The target is the sulfate transporter/antisigma-factor antagonist STAS from Flexistipes.

Target sequence: MNHNTVYPDEKLNKDSSSELKEKIMYSIEKNKVTFISFKNVIYLDKEGLNTLIELLEYSKKQKRELWLCEIKPEIMEIMTFTNLSNLFKMYSTSKSSE

Starting antibody heavy (HC) and light (LC) variable domains, each numbered sequentially: VH: EVQLVESGGGLIQPGGSLRLSCAASGLTVSSYVMHWVRQAPGKGLEWVSVLFRSGRAYYADSVKGRFTISRNNSKNTLYLQMNSLRAEDTAIYYCARGLNTPDASWGQGTLVTVSS VL: DIQMTQSPSSVSASVGDRVTITCRASQGINNNLAWYQQKPGKAPQLLIYAASTLQSGVPPRFSGSGSGTDFTLTITSLQPEDFASYYCQQISLSLTVTFGGGTKVEIK

Co-folded model of the target and the binder:
Amino acid sequence: MNHNTVYPDEKLNKDSSSELKEKIMYSIEKNKVTFISFKNVIYLDKEGLNTLIELLEYSKKQKRELWLCEIKPEIMEIMTFTNLSNLFKMYSTSKSSE
Amino acid sequence: EVQLVESGGGLIQPGGSLRLSCAASGLTVSSYVMHWVRQAPGKGLEWVSVLFRSGRAYYADSVKGRFTISRNNSKNTLYLQMNSLRAEDTAIYYCARGLNTPDASWGQGTLVTVSS
Amino acid sequence: DIQMTQSPSSVSASVGDRVTITCRASQGINNNLAWYQQKPGKAPQLLIYAASTLQSGVPPRFSGSGSGTDFTLTITSLQPEDFASYYCQQISLSLTVTFGGGTKVEIK
């Protein structure tokens, strides 16, 4: 079984969340492992965080893996502050899948 | 040993301004998420503000637009600029590192009294 | 903002008693809940973070439990040094922090 990587745009917010959620849910349904690459993400608000939580819950329902990778320091700070960093499987950008 | 020492408290009239300082030793202020938390006499804890390592700041609704959190990295000092002070701002103000993390650290507080 | 309802506001207890303190969040999010102890005239001290993880140096008679909206701090055999005020604390997804109203544990 395969994996897939989804690349969100710069902002994870109310405006972007609906389409992104559908794309990632589809990937979770079709793949054993889905990666969300944050390499372009520079903005993350409450609505973006809620979307990530919903996707995590969906991946658990589907018995699939969901990973976050390439997270910039300022976004990781938000993830750590909200303790969401402990809920997700994550890769470091400096030592990614190499 | 980590120490956080608040200063700058005192008696001020309503509408006045005051700047609190939190001098840190044993930690680098810019390397941690830093907070101000206050406690009115005989009352519970009330969070005031956070300054992220990135320099982003967030505030309780009760102080938005009146208070500004900042730091001076060369002095290793966190600040709280308080403007348009009200009687309900009367409290002991604590500087804190990391509230929800194992490296949580608090100062002993500085008293601000806003009274006419 | 998330409202935190902490109860009871006070409890009178004897050394050796079991004391239970609860916090209820107005919305369920994650386990990002902390418990603090504060003795009179002193700064608060972290007891528990991530709902159930004891801070280093905290005696094992303290425990935290719960998830979602309902959280509990338990002291299984109250000691003289445990007479203090206790606060729960949560961080909102809007990146603001909320404390519960506090619980004063008093000697009976």

All structures and outcomes here are computational predictions, not measurements.

Problem: The starting design is the first template. Its HC H35 rests against target F81, and HC F52 against E77, I78 and F81. What's the predicted binding verdict on HC H to V at position 35 with F to E at position 52?

Solution: Strongly unfavorable, so the template stays. No reliable pose emerges. Shrinking one partner of F81 and charging another probably spoils a hydrophobic contact, though neither edit is tested alone.

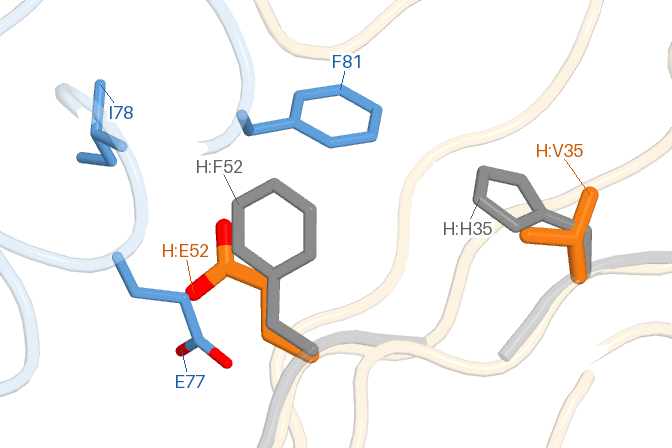
HC F52E and H35V overlaid on the template's pose near target E77, I78 and F81, with old side chains gray, new ones orange and target residues blue. In every panel, a dashed line is a polar contact in that particular model; a bond that most other predictions lack is treated as absent in the text.

Problem: LC N31 hydrogen-bonds to target N83, and LC L93 lies against L49, I53 and T82. True or false: LC N to T at position 31 with L to E at position 93 is predicted to bind less tightly than the template.

Solution: True, by a wide margin, and both are dropped. The complex cannot be modelled confidently. A carboxylate may suit this greasy patch poorly, but the other edit could also contribute.

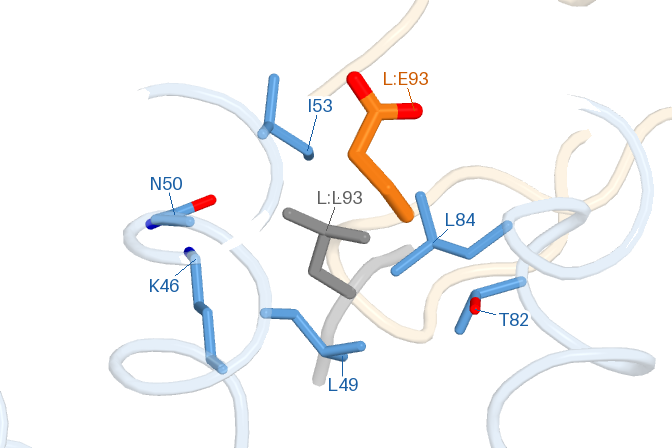
LC L93E near target L49, I53 and T82.

Problem: HC Y58 has no consistent target contact, while LC N32 touches target N83 and hydrogen-bonds to the backbone of F81 and T82. Is the predicted effect on affinity of HC Y to F at position 58 with LC N to R at position 32 positive, negative, or null?

Solution: Positive, and this becomes the template. LC R32 leans on T82, and HC F58 remains unengaged. HC R56 gains a hydrogen bond to the target L44 backbone, while HC R53 loses its salt bridge to E77. These mixed changes do not clearly explain the gain.

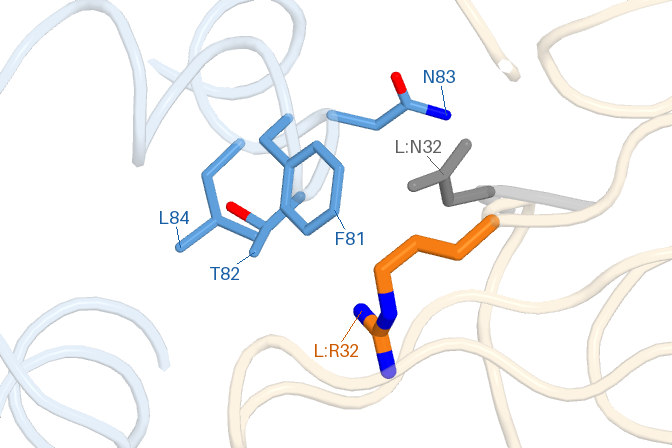
LC N32R beside target F81, T82 and N83.

Problem: HC Y32 grazes target E77, LC N30 grazes L87, and LC R32 meets T82. How would predicted binding shift with HC Y to F at position 32, LC N to G at position 30 and LC R to Y at position 32?

Solution: It would probably not shift, so the template stands. LC Y32 hydrogen-bonds to the F81 backbone and covers F81 through N83, while the other edited residues make no stable contact. The E77 salt bridge returns, but LC N31, L93 and L95 lose contacts, perhaps cancelling the gains.

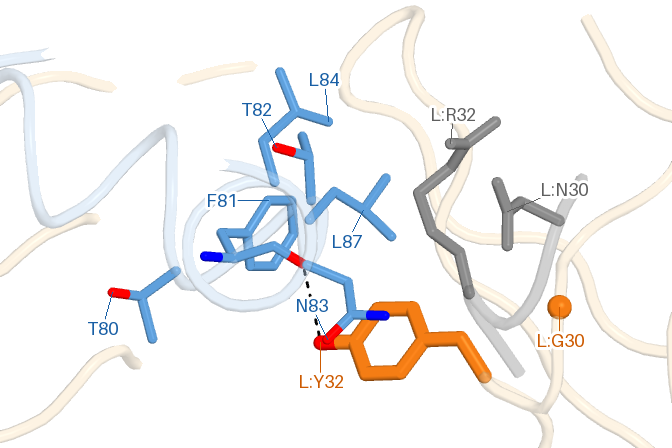
LC R32Y and N30G near target F81, T82, N83 and L87.

Problem: LC I91 sits against target F81. Is LC I to N at position 91 worth synthesizing for tighter predicted binding?

Solution: Yes, likely worth it, and the edit is kept. LC N91 still touches F81 and now hydrogen-bonds to its backbone, which isoleucine's side chain cannot do. That bond plausibly helps, as may the restored E77 salt bridge and new packing of HC F58 on I78.

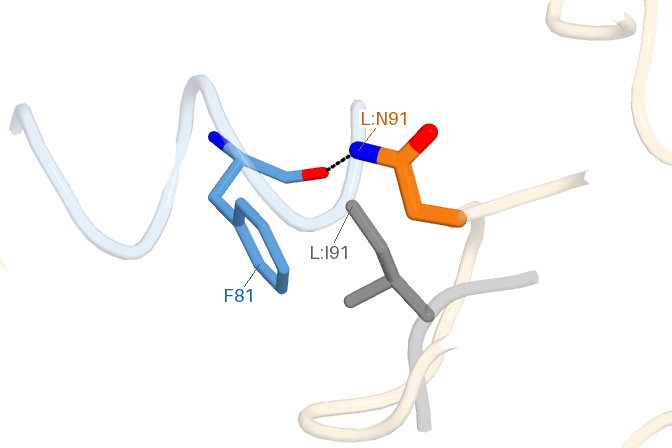
LC I91N beside target F81.

Problem: HC S54 touches target E74 and hydrogen-bonds to E77 through its own backbone. Is HC S to Y at position 54 predicted to bind better, worse, or the same?

Solution: Better, so it joins the template. The backbone bond survives, and the ring reaches P73 as well as E74. Aromatic rings pack well against proline, which may explain the gain.

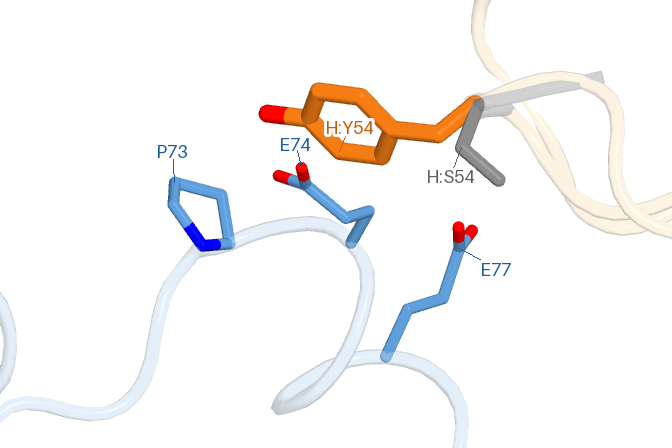
HC S54Y near target P73, E74 and E77.

Problem: LC L95 nestles against target D45, K46 and L49. What's the predicted verdict on LC L to D at position 95?

Solution: Unfavorable, with much weaker binding expected and no dependable pose. Despite nearby K46, aspartate probably sacrifices hydrophobic packing and repels D45. Leucine stays.

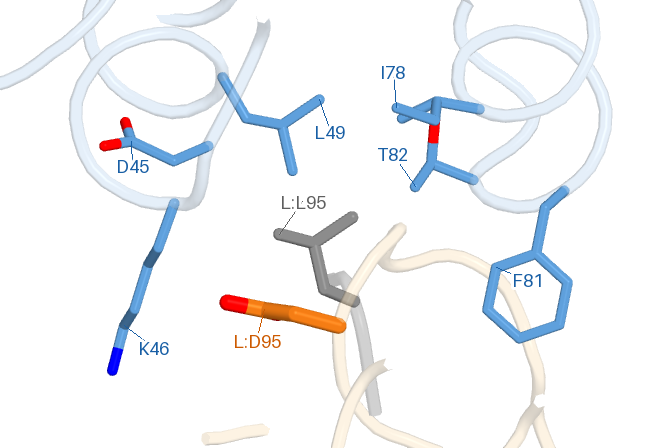
LC L95D overlaid on the template's pose near target D45, K46 and L49.

Problem: LC S92 brushes target T82 and N83. True or false: LC S to T at position 92 is predicted to bind less tightly than the template.

Solution: False; modelled binding is roughly equal, and serine stays. Threonine only skims T82, so its extra methyl seems to find little to do.

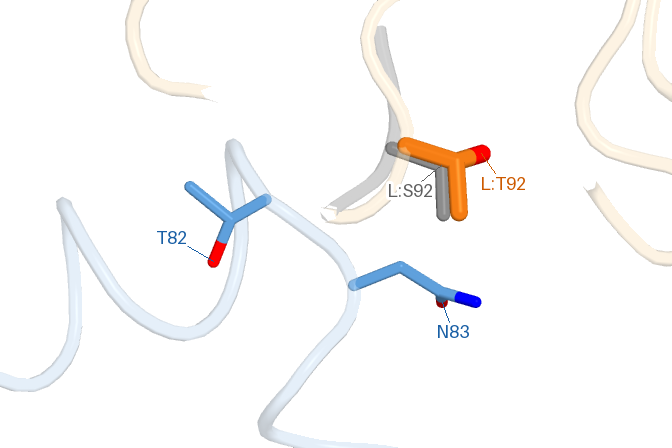
LC S92T beside target T82 and N83.

Problem: HC Y54 contacts target P73, E74 and E77. LC R32 now hydrogen-bonds to N83 and the backbone of T80 and F81. Is the predicted effect of HC Y to S at position 54 with LC R to N at position 32 positive, negative, or null?

Solution: Strongly negative, so neither is kept. HC S54 loses P73, and LC N32 scarcely reaches N83. Serine has already proved less favorable than tyrosine in the earlier comparison, and losing arginine's hydrogen bonds probably adds to the cost.

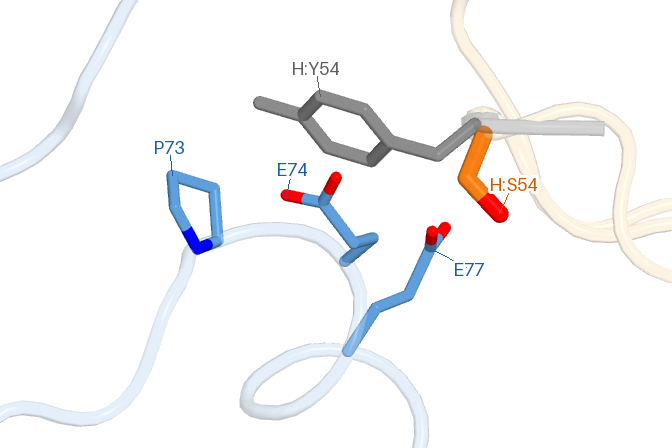
HC Y54S near target P73, E74 and E77.

Problem: HC R56 lies against target Y43 and hydrogen-bonds to it and to the L44 backbone. How would predicted binding shift with HC R to F at position 56?

Solution: It would likely weaken, so arginine remains. Phenylalanine touches Y43, E74, I75 and I78, but this broader packing apparently cannot replace the hydrogen bonds.

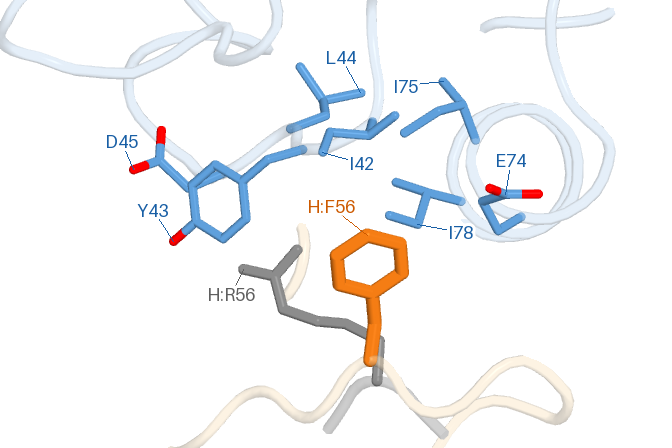
HC R56F among target Y43, L44, E74, I75 and I78.

Problem: LC L93 touches target I53 and shares a backbone-to-backbone hydrogen bond with T82. Is LC L to S at position 93 worth synthesizing?

Solution: No, it is predicted to bind far worse and is set aside. The backbone bond persists, but the I53 contact disappears and LC R32 releases T80. This position seems to need side-chain packing too.

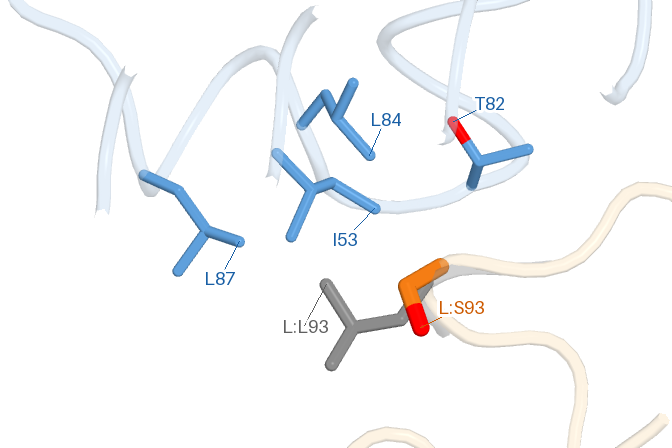
LC L93S near target I53 and T82.

Problem: LC N91 touches target F81 and hydrogen-bonds to its backbone. Is LC N to V at position 91 predicted to bind better, worse, or the same?

Solution: Worse, and asparagine stays. Valine contacts F81 and T82 without the hydrogen bond, and LC R32 loses its bonds to the target backbone. Although HC N100 picks up a bond to F81, valine and isoleucine both suggest that a polar side chain serves better here.

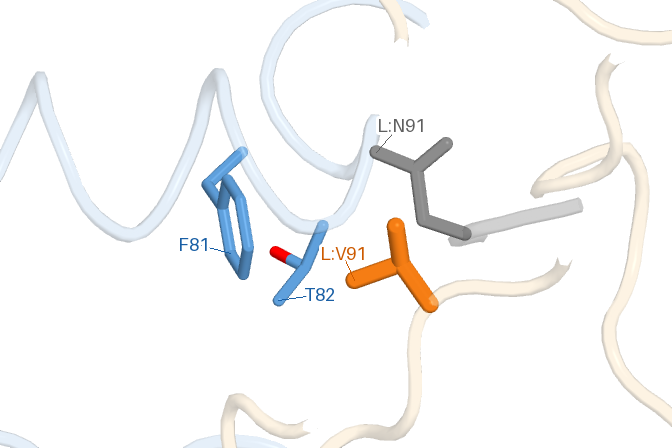
LC N91V beside target F81 and T82.

Problem: HC F52 rests on target E77, I78 and F81. What's the predicted verdict on HC F to Y at position 52?

Solution: Strongly unfavorable, leaving the template unchanged. Tyrosine touches the same residues, so the contacts do not explain the drop. Its hydroxyl may be crowded or buried without a partner.

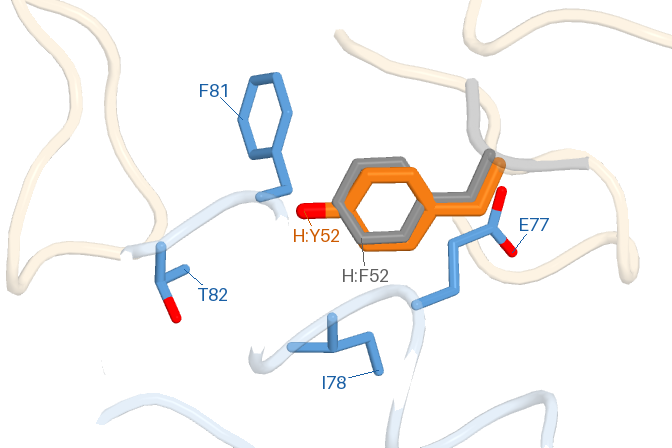
HC F52Y against target E77, I78 and F81.

Problem: LC L93 meets target I53 and the T82 backbone, and LC L95 meets D45, K46 and L49. True or false: LC L to I at position 93 with L to F at position 95 is predicted to bind less tightly than the template.

Solution: True, much less tightly, so both are discarded. LC I93 keeps the backbone bond but loses I53, LC F95 extends to I78 and T82, and LC R32 loses its bond to N83. Either new shape may fit poorly despite being hydrophobic.

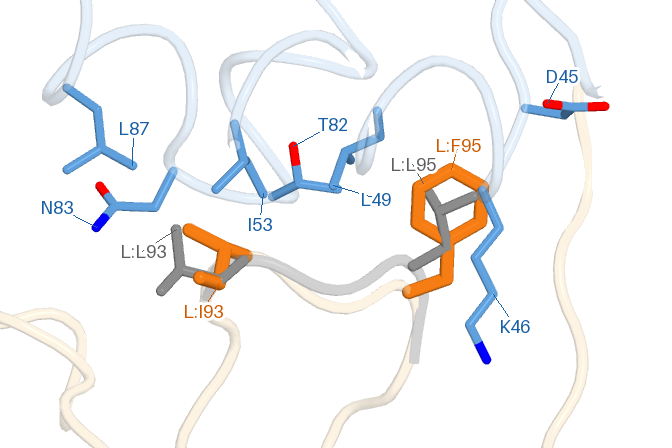
LC L95F and L93I near target D45, K46, L49, I53 and T82.

Problem: HC F52 contacts target E77, I78 and F81, LC N30 skims N83 and L87, and LC L93 meets I53 and T82. Is the predicted effect of HC F to L at position 52, LC N to S at position 30 and LC L to Y at position 93 positive, negative, or null?

Solution: Positive, and all enter the template. HC L52 keeps the same partners, LC S30 grazes N83, and HC V50 and F58 close on F81. LC Y93 retains the T82 bond and trades I53 for N83, L84 and L87. That packing may help, but no edit can be credited alone.

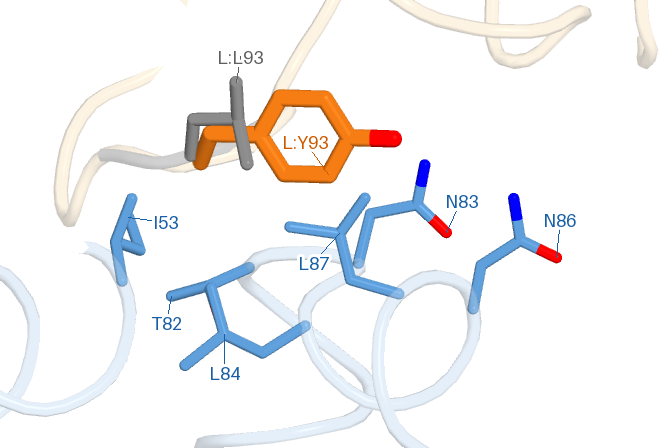
LC L93Y near target T82, N83, L84 and L87.

Problem: LC R32 touches target N83 and hydrogen-bonds to the backbone of T80 and F81. How would predicted binding shift with LC R to Y at position 32?

Solution: It would probably not shift, and arginine stays. Tyrosine gives up those bonds but packs against N83 and N86 and hydrogen-bonds to N86, apparently an even trade.

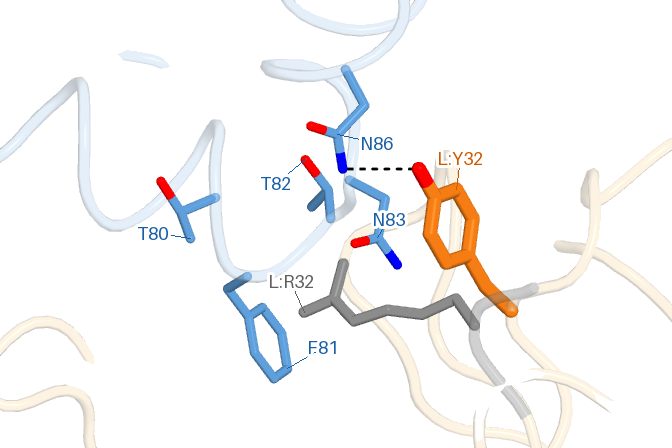
LC R32Y near target T80, F81, N83 and N86.

The last template is the best design overall, predicted to bind far better than the start. It carries HC L52, Y54 and F58, and LC S30, R32, N91 and Y93.

Final sequences: VH: EVQLVESGGGLIQPGGSLRLSCAASGLTVSSYVMHWVRQAPGKGLEWVSVLLRYGRAFYADSVKGRFTISRNNSKNTLYLQMNSLRAEDTAIYYCARGLNTPDASWGQGTLVTVSS VL: DIQMTQSPSSVSASVGDRVTITCRASQGISNRLAWYQQKPGKAPQLLIYAASTLQSGVPPRFSGSGSGTDFTLTITSLQPEDFASYYCQQNSYSLTVTFGGGTKVEIK

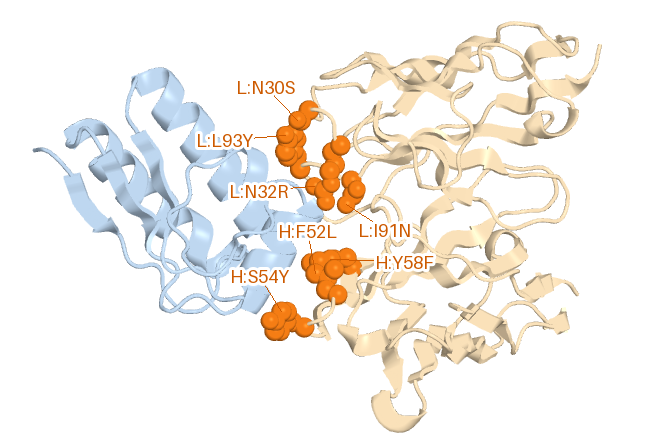
The final complex, with the target pale blue, the binder pale orange and side chains that differ from the start as orange spheres.

The predictions favor a largely hydrophobic cradle for target I78 and F81, with leucine or phenylalanine at HC 52, bordered by hydrogen bonds. Asparagine suits LC 91 beside the F81 backbone, and a long polar side chain, arginine or tyrosine, suits LC 32 near N83. Arginine at HC 56 engages Y43 and L44, while HC R53 pairs with E77. Packing is favored from tyrosine at HC 54 against P73, leucine at LC 95 against K46 and L49, and a bulky residue such as tyrosine at LC 93 against L84 and L87.

They disfavor aspartate at LC 95, serine at LC 93, tyrosine at HC 52, and nonpolar replacements at HC 56 or LC 91. Glutamate at HC 52 or LC 93 also looks risky, though each appears only alongside another edit.